Scientist: The target is the divalent-cation tolerance protein CutA from Verrucomicrobiota: MIQLVLTTFPSSVQARQTARQLVQARLAACGTVLPGAISIYTWNGNLEENRECLLLLKTTTDCVERLQVEIQRMHPYNVPEILSFKADSCFAAYAVWIRQSCTQSEGG

The starting nanobody, numbered sequentially, is: QVQLQESGGGLVQPGGSLRLSCAASGTISRLDGTGWYRQAPGKERELVASINSNGNTVYAESVEGRFTISRDNVKNTLYLQMNSLKPEDTAMYYCRDFQYNSWGQGTQVTVSS

Backbone model:
């Protein structure tokens, strides 16, 4: 089962560094960095607007829990957005590549 | 509410060093995720370095190996050690607290011969 994980960072630098580490650790096959987002929300009674950078990670159901733990460990926010979505379908060759790029566990 | 004040900027020759400080005050008991940004005239503010509550650090590629972020949780102070300075490092430097989305007023760094 292929999963997409969404998380947002205050900077593309942080998003890129996080993506590199997760791919190197084989917890995700790919991290797509999307700068230029504007997040709008209420915080402590005030309407806030912040520039942010999205990170979209392609991974497997077997990796998603460990992936989320590592994102939280590295994340600059105390309560980061980390959302996972199961893919209803995936082009078969791409799904094979994702599974081959991810592991069940890191060697120690 | 967090109030941030930068200091340590100035004029320095290429190859020189500076150490920036960011003193935090207000209702914080310790620094959580914080970082240094810079903005050159006519450019967007960009992240230079950050450190989270777990000590995880991130550096922009343009400064990696030359700059070091650190913090002193006793003094509630964030530091940026800047070595091997280049003219392209010339900018207003700001500290930011990510939890409260608070910014300092900035300290100018100018690298010129």
């Amino acid at each position: 089962m292929i999963q997409l994980v969404l998380t947002t960072f205050p900077s593309s630098v942080q998003a890129r560094q996080t993506a590199r580490q997760l791919v190197q650790a084989r917890l995700a096959a790919c991290g797509t960095v999307l700068p230029g987002a504007i997040s709008i929300y209420t915080w402590n009674g005030n309407l806030e607007e912040n520039r942010e950078c999205l990170l979209l990670l392609k991974t497997t159901t077997d990796c998603v829990e460990r992936l989320q733990v590592e994102i939280q460990r590295m994340h600059p926010y105390n309560v980061p957005e980390i959302l996972s979505f199961k893919a209803d379908s995936c082009f078969a060759a791409y799904a094979v590549w994702i599974r081959q790029s991810c592991t069940q566990s890191e060697g120690g | 509410q967090v109030q941030l004040q930068e200091s340590g900027g100035g004029l320095v020759q290429p190859g020189g060093s500076l150490r920036l400080s960011c003193a935090a005050s207000g209702t914080i008991s310790r620094l959580d995720g914080t970082g240094w940004y810079r903005q050159a005239p006519g450019k967007e503010r960009e992240l230079v370095a950050s450190i989270n509550s777990n000590g995880n650090t991130v550096y922009a590629e343009s400064v990696e190996g030359r700059f070091t972020i650190s913090r002193d949780n006793v003094k509630n102070t964030l530091y940026l050690q800047m070595n091997s300075l280049k003219p392209e490092d010339t900018a207003m430097y700001y500290c930011r607290d990510f939890q409260y989305n608070s910014w300092g007023q900035g300290t100018q760094v100018t690298v010129s011969s």

Colleague: All structures and binding changes here are computed predictions, not measurements.

Scientist: What does D32T/Y59P/N101Y do to the nanobody? Its D32 hydrogen-bonds to target N78, Y59 grazes target V13, and N101 hydrogen-bonds to target N50.

Colleague: It causes a large predicted loss, with no reliable placement on CutA. Both hydrogen bonds may suffer, and proline could distort the CDR2 strand.

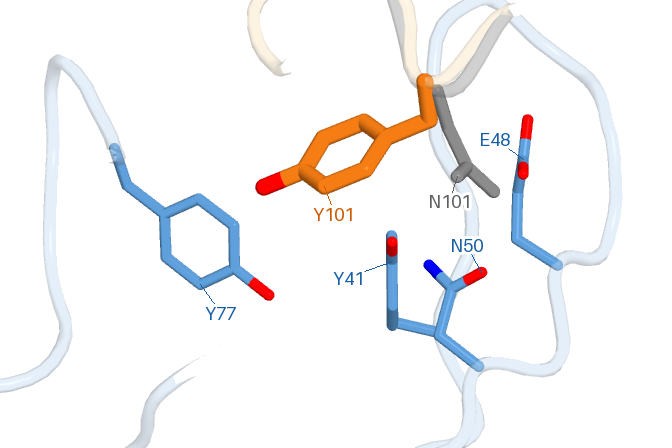
Binder N101Y is overlaid on the earlier pose near target Y41 and N50, with the old side chain gray, the new orange and target residues blue. Dashes in these pictures mark polar contacts in a single prediction; the text goes by what most predictions agree on, which may be fewer bonds.

Scientist: And D32N/N56D/Y59W/N101S? Binder N56 rests against target M74 and hydrogen-bonds to its backbone.

Colleague: Computed binding goes down. D56 forms a salt bridge with target R73, but that apparently cannot offset the hydrogen bonds lost at binder positions 32, 56 and 101. W59 remains peripheral.

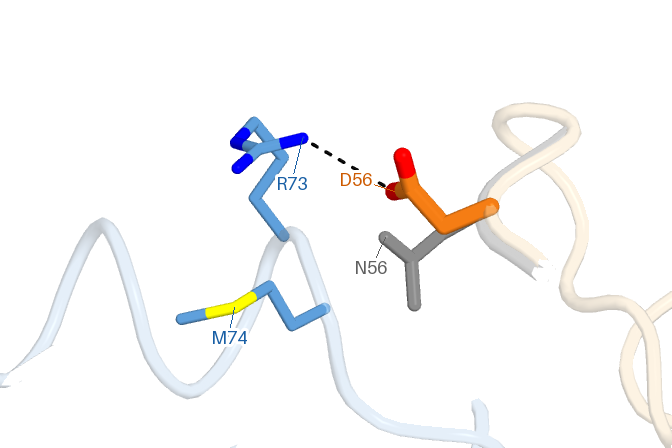
Binder N56D is shown with target R73 and M74.

Scientist: How about V58L/R96P/F98G? Binder V58 sits against target V13, Q14 and Q17. In CDR3, R96 brushes target P10 and N50, while F98 nestles against target P10, P76 and Y77.

Colleague: It underperforms badly in silico, and its docking is uncertain. Glycine probably leaves that patch of rings uncovered, though leucine or proline could also contribute.

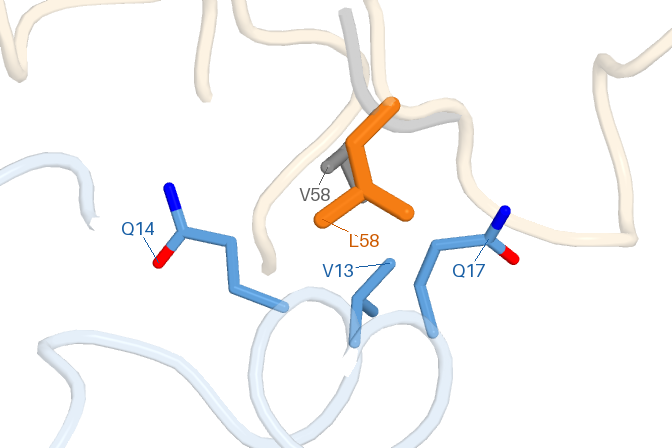
Binder V58L is overlaid on the earlier pose near target V13, Q14 and Q17.

Scientist: What about D32P/N52T/N54T/Y59G? In CDR2, N52 hydrogen-bonds to the backbone of target R73, M74 and H75, and N54 to that of R73.

Colleague: The predicted loss is large, with no dependable complex. Threonine may be too short to replace those asparagine amides at the end of the target helix.

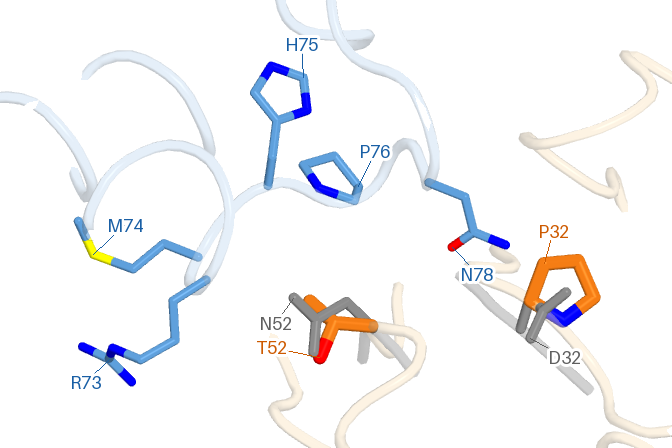
Binder N52T and D32P are shown with target R73 through P76 and N78.

Scientist: Take G33F/N52T/N54D/F98Y. Binder G33, in CDR1, only skims target P76, beside the patch F98 covers.

Colleague: Computed binding drops sharply, leaving the position unresolved. Aspartate cannot donate a hydrogen bond to a backbone carbonyl, so CDR2 may again lose its hold, but no substitution is isolated.

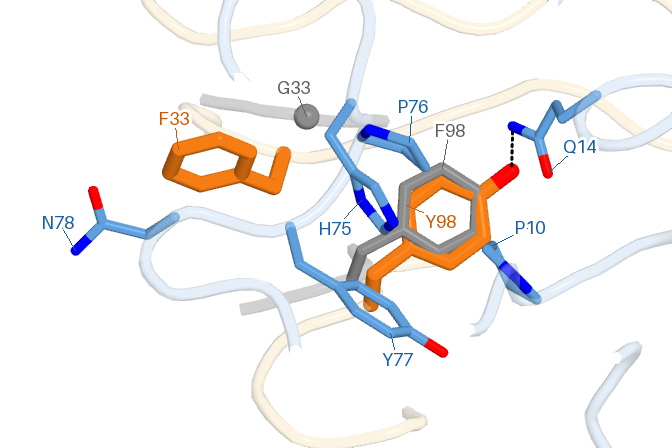
Binder F98Y and G33F are shown with target P10, Q14, P76 and Y77.

Scientist: And D32N/G33A/S50M/Y59F? Binder S50 hydrogen-bonds to target Q14.

Colleague: That brings a heavy predicted loss and no trustworthy arrangement. Methionine removes the hydroxyl and adds bulk, which may crowd target Q14.

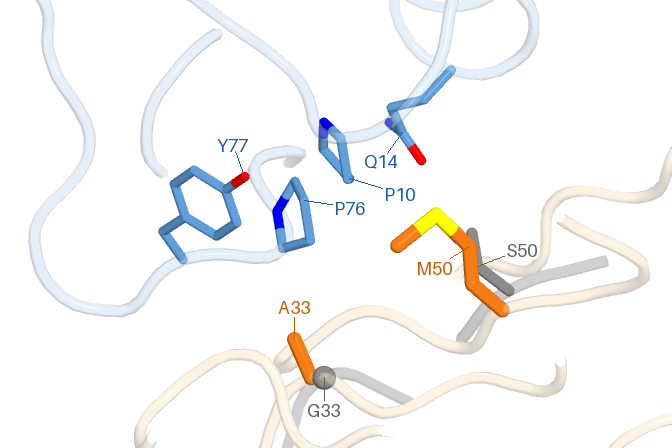
Binder S50M and G33A are shown with target Q14 and P76.

Scientist: What of G33Y/S50I/F98D, replacing the binder residues facing target P76, Q14 and the P10 patch?

Colleague: It greatly underperforms in silico, without a settled binding mode. Isoleucine's side chain cannot hydrogen-bond, and aspartate seems a poor partner for proline and tyrosine rings.

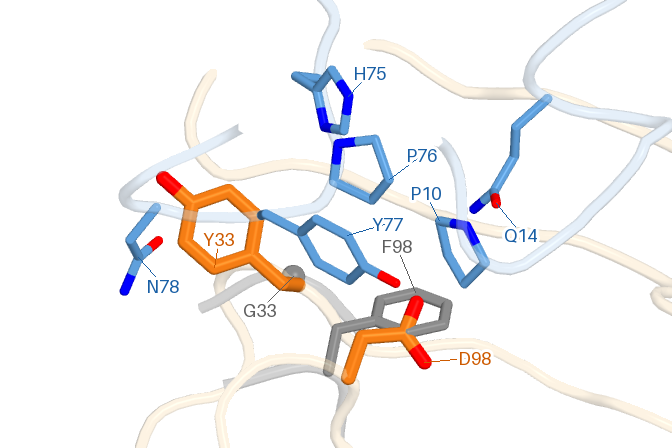
Binder F98D and G33Y are overlaid on the earlier pose near target P10, P76 and Y77.

Scientist: How does S50R/N54Y/V58A/R96L fare? Binder S50 and V58 both meet target Q14, and N54 holds the target backbone at R73.

Colleague: Computed binding goes far down, and the interface is undefined. Arginine may be too long for serine's place, while alanine offers the target helix less surface.

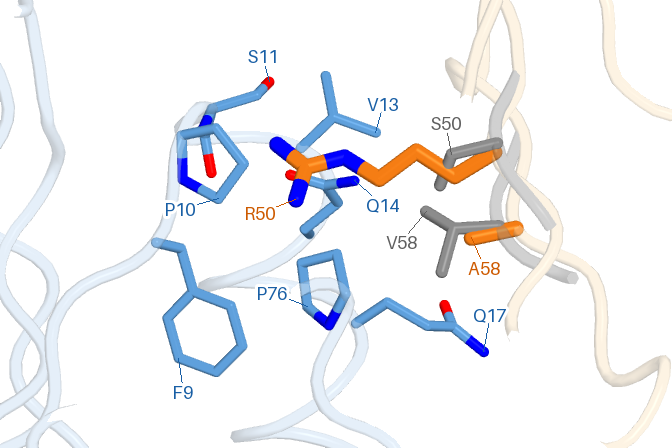
Binder V58A and S50R are overlaid on the earlier pose near target V13, Q14 and Q17.

Scientist: Consider G33E/N54G/N56G. Binder G33 lies by target P76, and both asparagines bond to the target backbone.

Colleague: The result is a large predicted loss with no credible docking. The glycines remove both amides and could loosen CDR2.

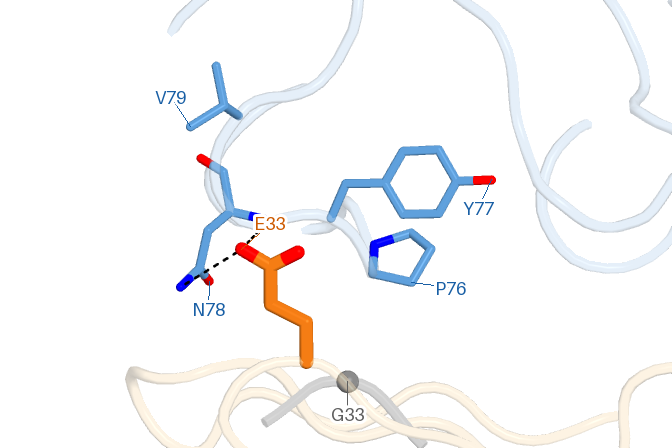
Binder G33E is shown with target P76, Y77 and N78.

Scientist: And N56M/V58W/N101H, at the binder's contacts with target M74, the V13 helix and N50?

Colleague: It underperforms severely in silico and finds no convincing orientation. Tryptophan may be too bulky against that helix, though the other substitutions could matter too.

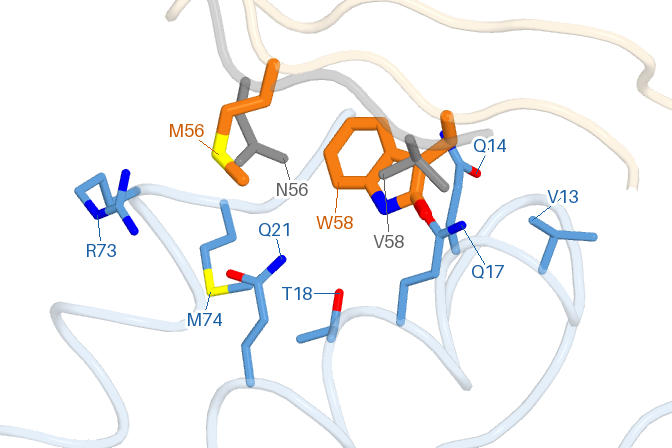
Binder V58W and N56M are shown with target Q14, Q17 and M74.

Scientist: What about G33K/R96G/F98Y? All three binder positions border target P10 or P76.

Colleague: Computed binding falls steeply, and the placement is unreliable, so contacts offer no explanation. Lysine might fit poorly, or glycine might destabilize the base of CDR3.

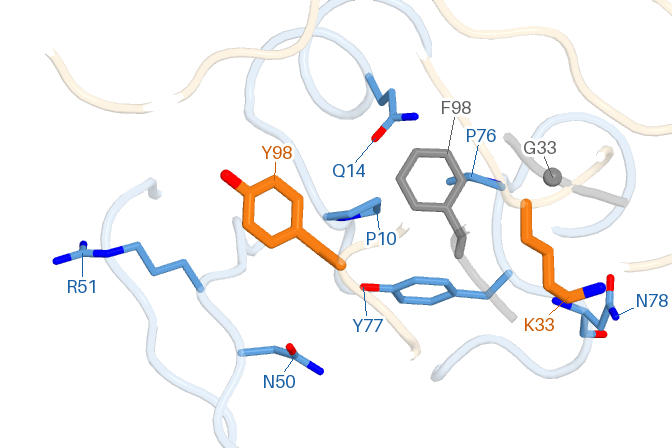
Binder F98Y and G33K are overlaid on the earlier pose near target P10, P76 and Y77.

Scientist: And D32S/N56L/F98D, where the old binder residues engage target N78, M74 and the P10 patch?

Colleague: There is a large predicted loss. L56 still meets target M74, and binder G33 gains a backbone hydrogen bond to target P76. However, D98 leaves that proline, and binder positions 32, 56, 99 and 101 lose hydrogen bonds, which likely outweighs the new one.

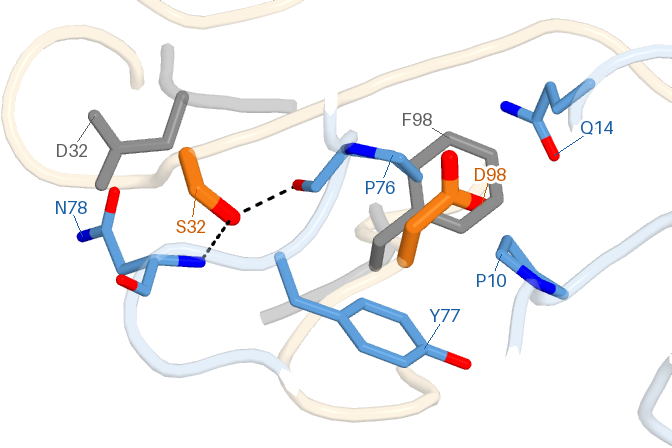
Binder F98D and D32S are shown with target P10, P76, Y77 and N78.

Scientist: How about R30S/G33N/N56Y/F98Y? Binder R30 has no lasting contact, G33 skims target P76, N56 holds target M74, and F98 covers the P10 patch.

Colleague: It outperforms the start in silico and becomes the running best. N33 sits against target P76, while S30 stays clear. Y56 keeps touching target M74 and hydrogen-bonds to target Q17. Y98 keeps the ring contacts and hydrogen-bonds to target Q14. Binder Q99 gains a backbone bond to target W43, though binder D32 loses its bond to target N78, and N52 its bond to target M74.

Tyrosine plausibly suits these sites by pairing a flat ring with a hydroxyl for a nearby glutamine. F98Y also appeared in losing designs, so its companions matter.

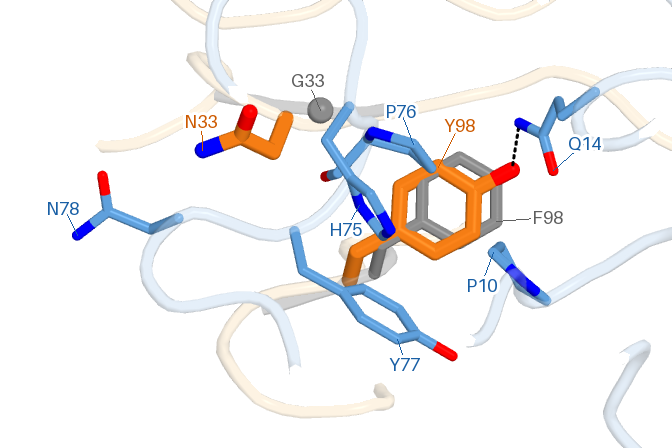
Binder F98Y and G33N are shown with target P10, Q14, P76 and Y77.

Scientist: What does T34V/G55D/Q99D do on that background? Binder T34 and G55 make no persistent contact, and Q99 has that backbone bond to target W43.

Colleague: Computed binding goes up, making this the running best. V34 and D55 stay off the target, and D99 only brushes target W43 and N78. The contacts don't explain the gain, which might come from loop shape or overall charge.

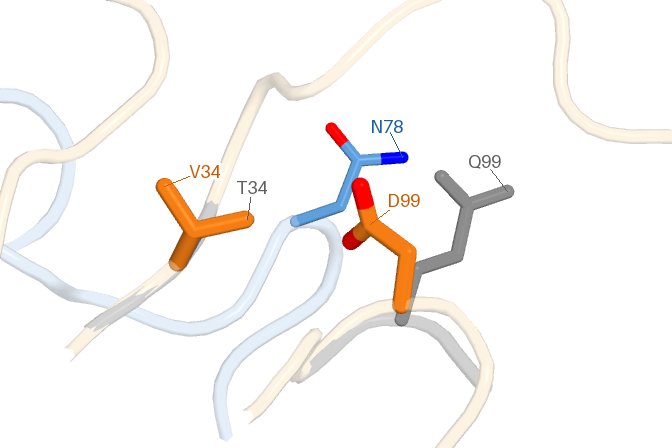
Binder Q99D and T34V are shown with target N78.

Scientist: And S50E/Y56F/V58I? Binder S50 bonds to target Q14, Y56 bonds to target Q17 and touches M74, and V58 lies along the V13 helix.

Colleague: Against the running best, it is a large predicted loss. E50 retains the bond and reaches target P76, F56 trades target Q17 for Q21, and I58 leaves target V13. The backbone bond to target Q17 moves from binder T57 to Y59, and framework L47 loses target S11. The larger side chains may shift the nanobody along the helix.

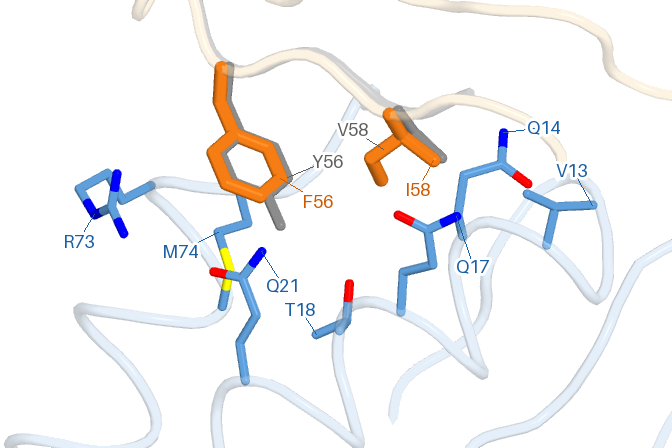
Binder V58I and Y56F are shown with target V13, Q17, Q21 and M74.

Scientist: What about Y56F/T57G/D99N? Binder Y56 and the T57 backbone both bond to target Q17, while D99 grazes target W43 and N78.

Colleague: It underperforms the running best in silico. F56 rests on target Q21 and M74, G57 disengages, and N99 remains marginal. Losing the hold on target Q17 probably costs more than is recovered by new hydrogen bonds from binder N33 to target N78 and binder N52 to target M74.

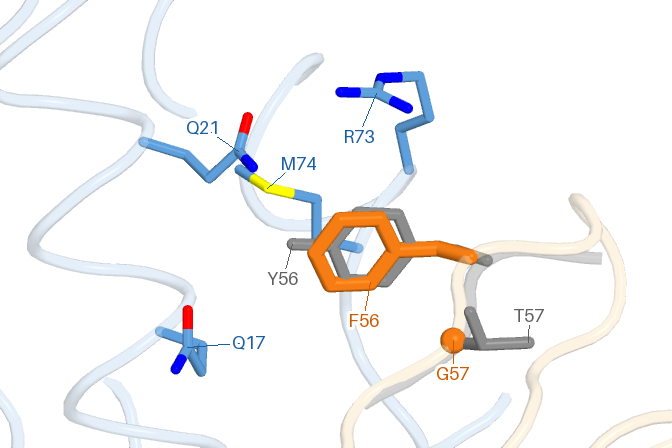
Binder Y56F and T57G are shown with target Q17, Q21 and M74.

Scientist: And N33Y/S50L/R96K/Y98D? Binder N33 contacts target P76, R96 brushes target P10 and N50, and S50 and Y98 both bond to target Q14.

Colleague: Computed binding plunges, with no well-defined complex. Removing both hydroxyls and the ring at 98 plausibly dismantles the center of the interface.

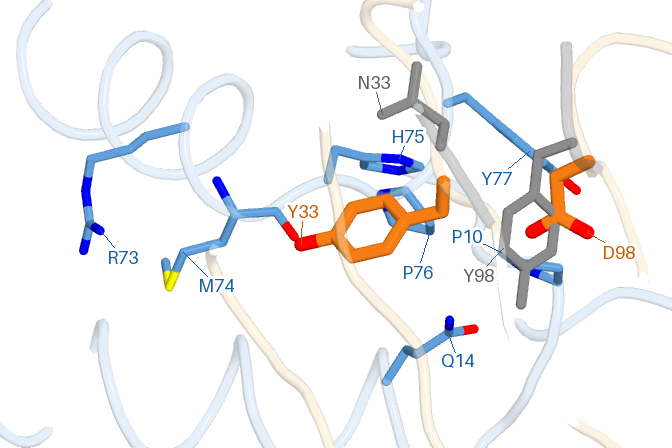
Binder Y98D and N33Y are overlaid on the earlier pose near target P10, Q14 and P76.

Scientist: Which design is best overall?

Colleague: The one carrying R30S/G33N/T34V/G55D/N56Y/F98Y/Q99D, with a confidently modelled interface and a large predicted gain over the start: QVQLQESGGGLVQPGGSLRLSCAASGTISSLDNVGWYRQAPGKERELVASINSNDYTVYAESVEGRFTISRDNVKNTLYLQMNSLKPEDTAMYYCRDYDYNSWGQGTQVTVSS

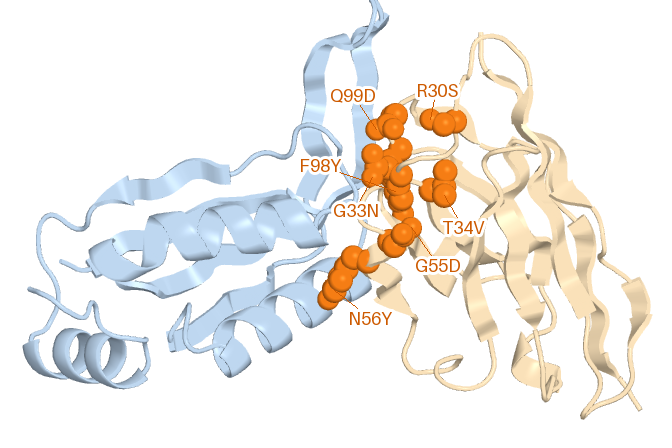
The final complex shows the target in pale blue, the binder in pale orange and side chains that differ from the start as orange spheres.

Scientist: So what does CutA want from a binder?

Colleague: The predictions favor rings with hydroxyls: binder Y98 against target P10, P76 and Y77 while bonding to Q14, and binder Y56 against target M74 while bonding to Q17. They favor amides at binder 52 and 54 for the target backbone around R73, and a modest asparagine at 33 beside target P76. Along the V13 helix, they favor the binder's small S50, compact V58, hydrophobic L47 and the T57 backbone bond.

They disfavor larger residues at binder 50, glycine or aspartate at 98, phenylalanine in place of Y56, and replacing V58 or R96. Because substitutions always came in groups, each of these preferences is an inference.